# Fitting a minibinder to a DUF4440 domain-containing protein

The site on this DUF4440 domain-containing protein from Actinomycetota posed a mixed chemical problem. Aromatic and aliphatic side chains lay beside a helix rich in small residues, with charged groups nearby. A binder had to cover nonpolar surface while leaving polar groups access to water or a partner.

Target sequence: MALIDDLLELERGFWASAGTTSYYETHMSDNGLCVFSFGHLDKEGTKAGVESAGPWTHFDFNDIQVHVLDDHAATISYRADADRDGKPYRAMVTSVYSRATGKWQLVVHQQTELAET

Starting 92-residue minibinder: MESEEEKERKREKIYEALLKLIELVIEMRKEGEIDEEKYEEIIRMLLRLLKNPDEISPEDVRELKSVFLESGSDFMYTFLVGAIIYEILKEV

Backbone model:
Amino acid sequence: MALIDDLLELERGFWASAGTTSYYETHMSDNGLCVFSFGHLDKEGTKAGVESAGPWTHFDFNDIQVHVLDDHAATISYRADADRDGKPYRAMVTSVYSRATGKWQLVVHQQTELAET
Amino acid sequence: MESEEEKERKREKIYEALLKLIELVIEMRKEGEIDEEKYEEIIRMLLRLLKNPDEISPEDVRELKSVFLESGSDFMYTFLVGAIIYEILKEV
Repeated sequence: MALIDDLLELERGFWASAGTTSYYETHMSDNGLCVFSFGHLDKEGTKAGVESAGPWTHFDFNDIQVHVLDDHAATISYRADADRDGKPYRAMVTSVYSRATGKWQLVVHQQTELAET
Repeated sequence: MESEEEKERKREKIYEALLKLIELVIEMRKEGEIDEEKYEEIIRMLLRLLKNPDEISPEDVRELKSVFLESGSDFMYTFLVGAIIYEILKEV
């Protein structure tokens, strides 16, 4: 239970900190990468995007799965259902974490935005 | 003093980022995130910057970001605008 709880706490931290960059400075690896259909962003580019987009009004995670790769690496995936100022956002999310440095840090994050139905 | 190779690399990065912004604003117009007047304003700014990438100032880029974000509320569009603008600011 500790691993899924640890990774969820980190993911919730990233979503709760949107609009600011200090959580990314602490919990995203310096060589971390965010992936979009448009391309890749490094840590500084991701921080710029998050700061520009601003905070979420609400978010929730569903269908959470964790895959343990080894003692120092794991993935977490889920569906995010979120809202910003009355505008919905839904995405499938996968995050890759490493604790090779002694603490879990985000190494790769990908969001695949879901179409409205 | 920047080498000729470094100047050319920066220009290429700026050019690629400006093209991404053009693609983004076209999609924003198609999806109804901005009206025709805002679309034309942004396109004129982007095309002007594309003509002279070596003359782009940080203030030009900040003005572009401000105009982009005046109307945007969609997360992905506002996130991408912020991220792509950062790619230009690194080089100017």

All structures were predicted, and every binding outcome was computed from their interfaces rather than measured. Each variant was made from the best design so far, and substitutions always refer to the binder.

## 1. K65N

Binder K65, in helix 3, only grazed target S52. Following K65N, the complex was predicted to be less stable. N65 made no steady contact, and binder T78 lost its hydrogen bond to target R84, so the cost may have been partly indirect.

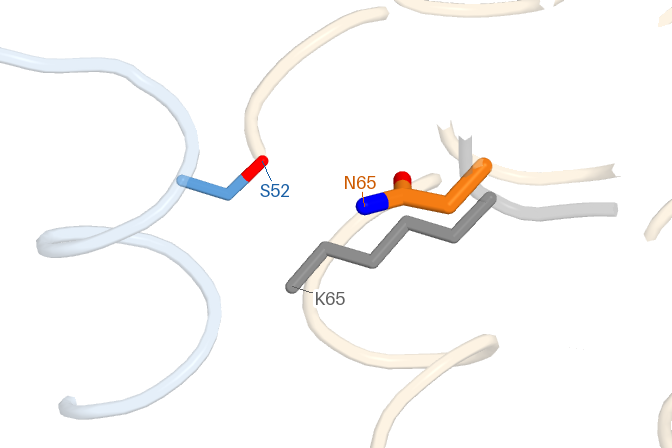
K65N near target S52, with the old side chain gray, the new one orange and target residues blue. The close-ups each come from a single predicted structure, whose polar contacts are dashed; the text counts only contacts that most of the models share.

## 2. M76H

Binder M76, in helix 4, packed against target F36 and Y89. Incorporating M76H reduced predicted affinity. The binder could no longer be placed reliably. Flexible, nonpolar methionine probably fitted these rings better than a rigid, polar imidazole.

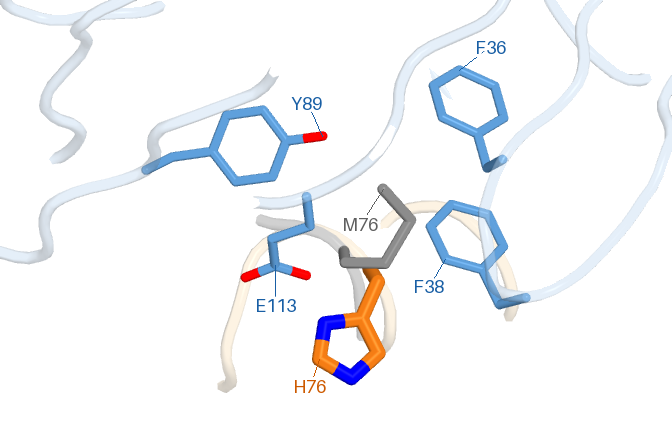
M76H with target F36, F38, Y89 and E113.

## 3. F79H and K90N

In binder helix 4, F79 lay against target F36, L41, G49 and V50, while K90 had no steady partner. With F79H and K90N, the modelled hold on the target loosened greatly. No dependable pose emerged. Added polarity in a hydrophobic patch was the likelier cause, although the substitutions were not separated.

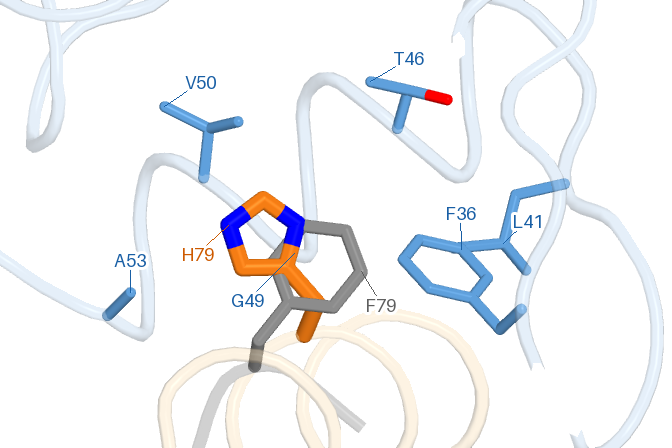
F79H with target F36, L41, T46, G49, V50 and A53.

## 4. E33R and L69A

Binder loop residue E33 formed a salt bridge with target K87, and L69 in binder helix 3 brushed target S52. Set against the starting design, the E33R/L69A variant showed inferior predicted binding. Neither new residue kept a steady contact. Charge reversal near the lysine, loss of leucine's bulk, or both could have been responsible.

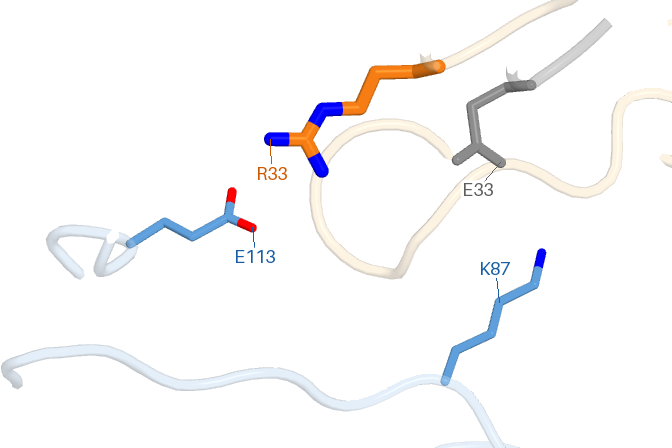
E33R with target K87 and E113.

## 5. A83I

Binder A83, in helix 4, rested on target L41. The A83I variant's predicted affinity sank below that of the starting design. Isoleucine reached target F38 as well as L41, and binder M76 and F79 also gained contact with F38. These additions did not explain the decline, though a branched side chain may have fitted the helix or interface less comfortably.

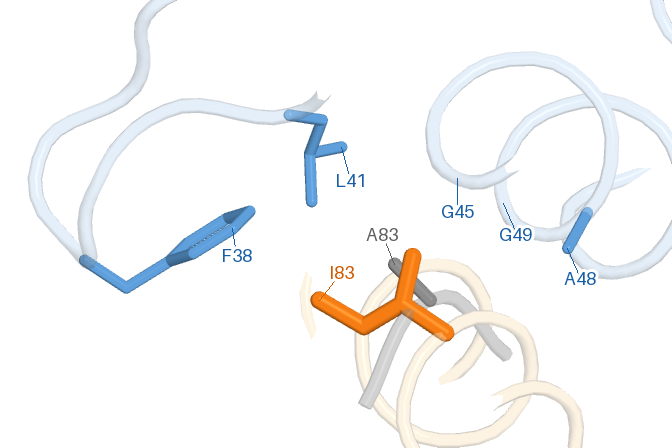
A83I with target F38, L41, G45, A48 and G49.

## 6. T78Y and Y86H

In binder helix 4, T78 made a backbone hydrogen bond to target S52 and a hydrogen bond to R84, while Y86 covered target E44, G45 and A48. Following T78Y and Y86H, the modelled complex was more stable, and both were carried forward.

Y78 kept only the S52 bond, and H86 covered the same residues as its predecessor. Binder F75 exchanged target Y89 for A18, binder F79 reached target F38, and binder G82 gained a backbone hydrogen bond to target S52. The helix may have settled more favorably, but neither substitution could be credited alone.

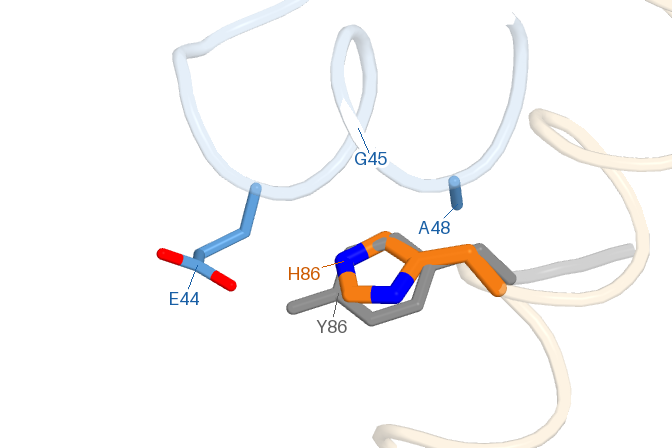
Y86H with target E44, G45 and A48.

## 7. L69F and Y78L

Binder L69 now lacked a steady contact, and Y78 had its backbone bond to target S52. Incorporating L69F and Y78L sharply reduced predicted affinity. F69 packed against target S52, while L78 kept the bond and touched target A53. Elsewhere, binder F75 lost target A18 and binder H86 lost target G45, suggesting that local packing came at the expense of the wider fit.

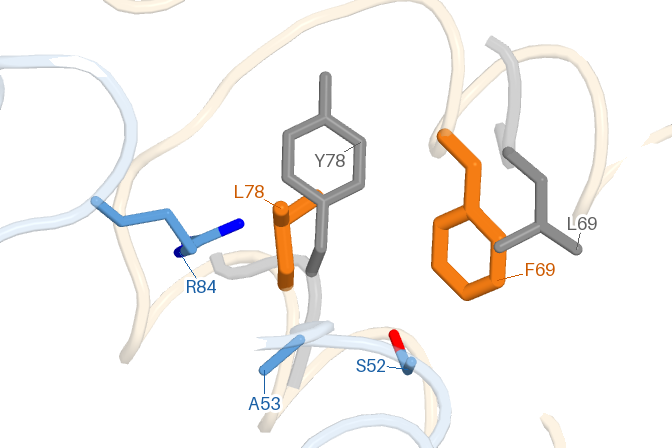
Y78L and L69F with target S52, A53 and R84.

## 8. S73R and F79S

Binder loop residue S73 skimmed target R84, D85 and K87, while binder F79 sat among target F36, F38, L41, T46, G49 and V50. With S73R and F79S, the predicted hold loosened greatly, and the pose became uncertain. Serine probably left the hydrophobic patch unfilled, and arginine may also have repelled the target's basic residues.

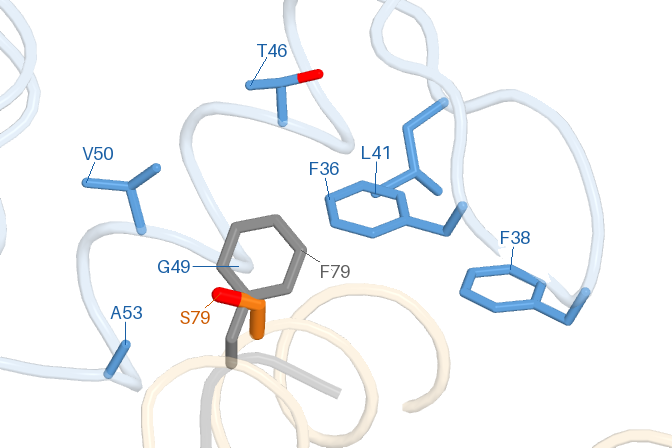
F79S with target F36, F38, L41, T46, G49, V50 and A53.

## 9. E33M

Binder E33 made only marginal contact with target K87 at this stage. Against the best design so far, the E33M variant's computed binding was far inferior. Methionine found no steady partner, and binder F75 lost target A18. The contacts did not account for so large a drop, though longer-range attraction to K87 may have mattered.

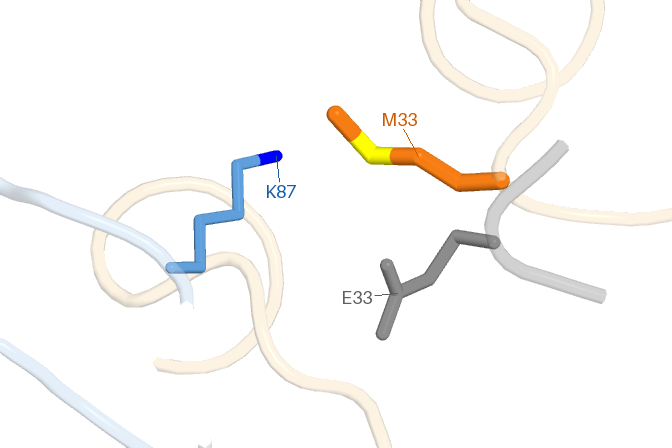
E33M with target K87.

## 10. F79Y

Binder F79 occupied the patch around target F36, L41 and V50. The F79Y variant's predicted affinity sank far below that of the best design so far. Tyrosine gained target A53 but lost F38 and T46, and binder E87 came close to the like-charged target D42. Burying a hydroxyl was probably costly, consistent with the histidine and serine variants.

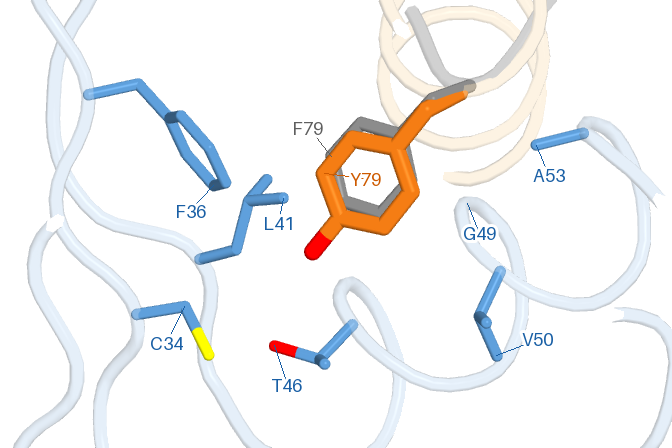
F79Y with target C34, F36, L41, T46, G49, V50 and A53.

## 11. G72F

Binder G72, in a loop, lightly touched target R84. Following G72F, the complex was predicted to be much less stable. Phenylalanine also only grazed R84, while binder G82 lost its bond to target S52 and binder H86 lost target E44 and G45. Glycine may have permitted a loop shape that positioned helix 4.

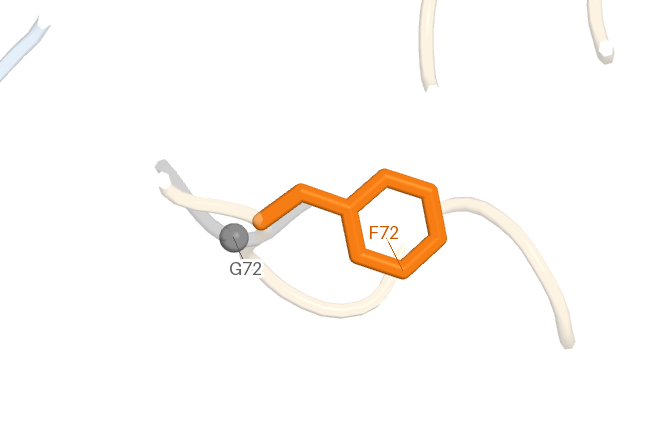
G72F, with no target residue close enough to be drawn.

## 12. Y78R

Binder Y78 still offered just a backbone hydrogen bond to target S52. Incorporating Y78R boosted predicted affinity, and it was kept. Arginine hydrogen-bonded to the backbone of target S52 and A53 and packed against A53 and R84. Binder E33 regained its salt bridge with target K87, and binder K65 and S73 bonded to target S52 and R84, respectively. These polar contacts apparently outweighed the like charge of R84.

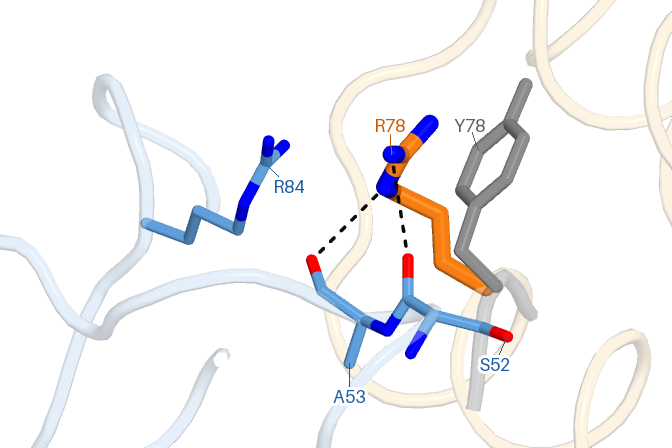
Y78R with target S52, A53 and R84.

## 13. I84Y

Binder I84, in helix 4, had no lasting target contact. With I84Y, the modelled hold was essentially unchanged, and isoleucine stayed. Tyrosine scarcely reached target F38, probably burying too little surface to matter.

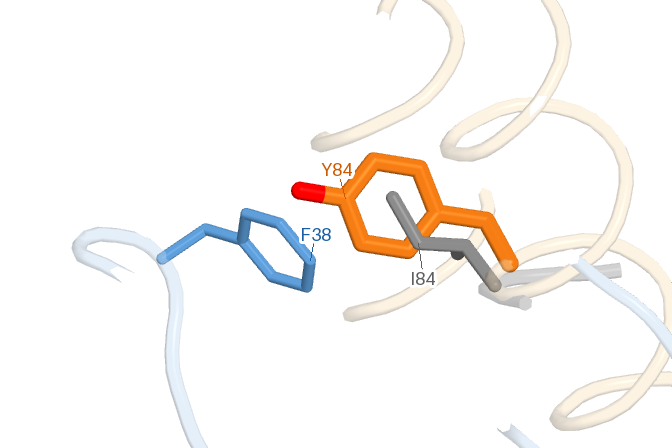
I84Y with target F38.

## 14. K90R

Binder K90, near the end of helix 4, had no steady target partner. The K90R variant's predicted binding was indistinguishable from that of the best design so far, so lysine remained. Arginine formed a salt bridge with target D42, but competition from water may have offset its value.

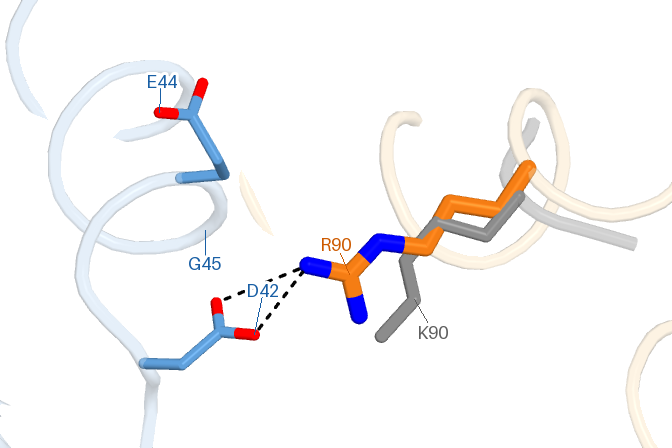
K90R with target D42, E44 and G45.

## 15. R78N and L80Q

Binder R78 bonded to the target backbone at S52 and A53 and lay against target R84, while L80 in binder helix 4 touched target F38. The R78N/L80Q variant's predicted affinity rose above that of the best design so far, and both substitutions were retained.

N78 packed against target A53, and Q80 kept the F38 contact. Binder F75 added target G54 and P55, and binder M76 added target F38. Relief of charge repulsion and broader neighboring packing were plausible reasons, though each substitution's share was unknown.

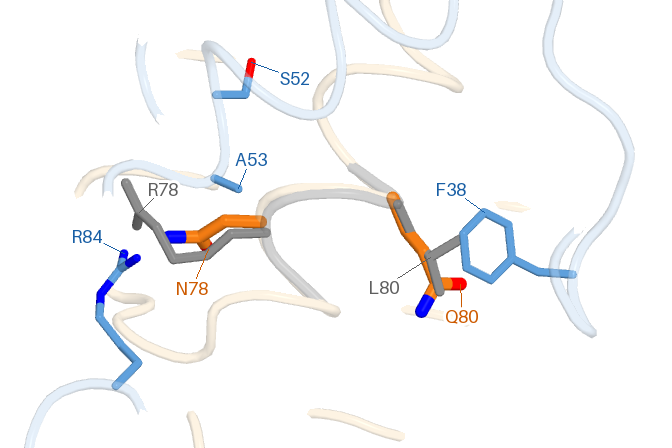
R78N and L80Q with target F38, S52, A53 and R84.

## 16. L69N and N78I

Binder L69 now rested on target S52, and binder N78 on target A53. Following L69N and N78I, the computed complex was far less stable. I78 touched both target residues and made a backbone bond to S52, but N69 lost contact. Binder E33, K65 and F75 also lost their links to target K87, S52 and A18, respectively. Either substitution could have disturbed this network.

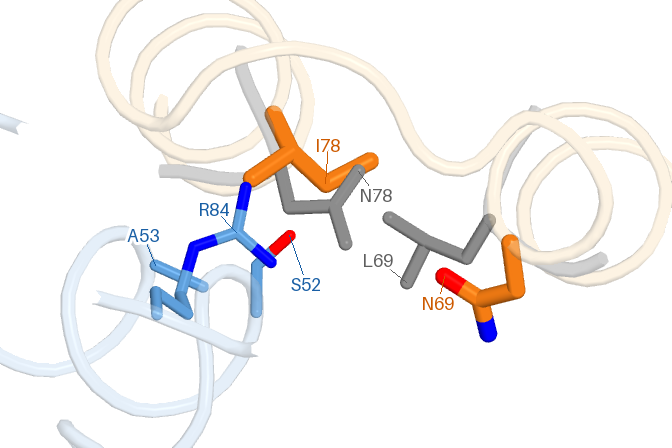
N78I and L69N with target S52, A53 and R84.

## The resulting design

Variant 15 was the best overall. It differed from the start by T78N, L80Q and Y86H, and had far better predicted binding and a confidently modelled interface.

Final sequence: MESEEEKERKREKIYEALLKLIELVIEMRKEGEIDEEKYEEIIRMLLRLLKNPDEISPEDVRELKSVFLESGSDFMYNFQVGAIIHEILKEV

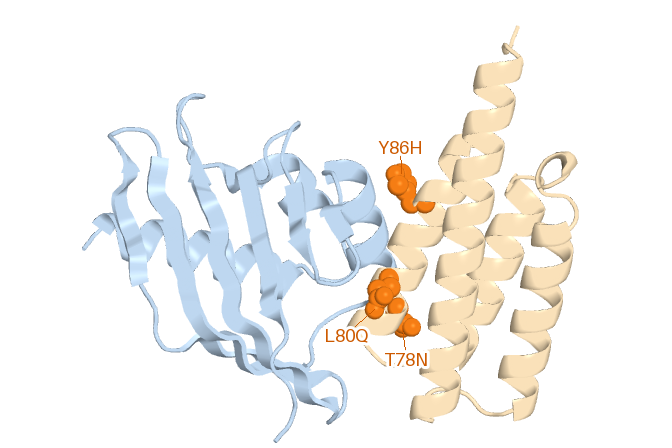
The final complex, with the target pale blue, the binder pale orange and side chains that differ from the start as orange spheres.

## What the predictions favored

Binder helix 4 carried the nonpolar interface. The predictions favored phenylalanine at 79 on the target patch around F36, L41 and V50, methionine at 76 against target F36, F38 and Y89, and a small alanine at 83. Binder F75 packed broadly around target W56 but was never varied.

Around this core, they favored a binder with glutamate at 33 facing target K87, lysine at 65 and leucine at 69 beside target S52, and glycine at 72. Polar binder residues N78, Q80 and H86 completed the best interface, although their support, like that for L69, came from paired substitutions.

The changes to avoid were polar side chains at binder positions 76 and 79, added bulk at 72 and 83, and loss of the acid at 33. Leucine or isoleucine at 78 was also suspect, though each accompanied a substitution at 69. New peripheral contacts from 84 and 90 brought no predicted gain.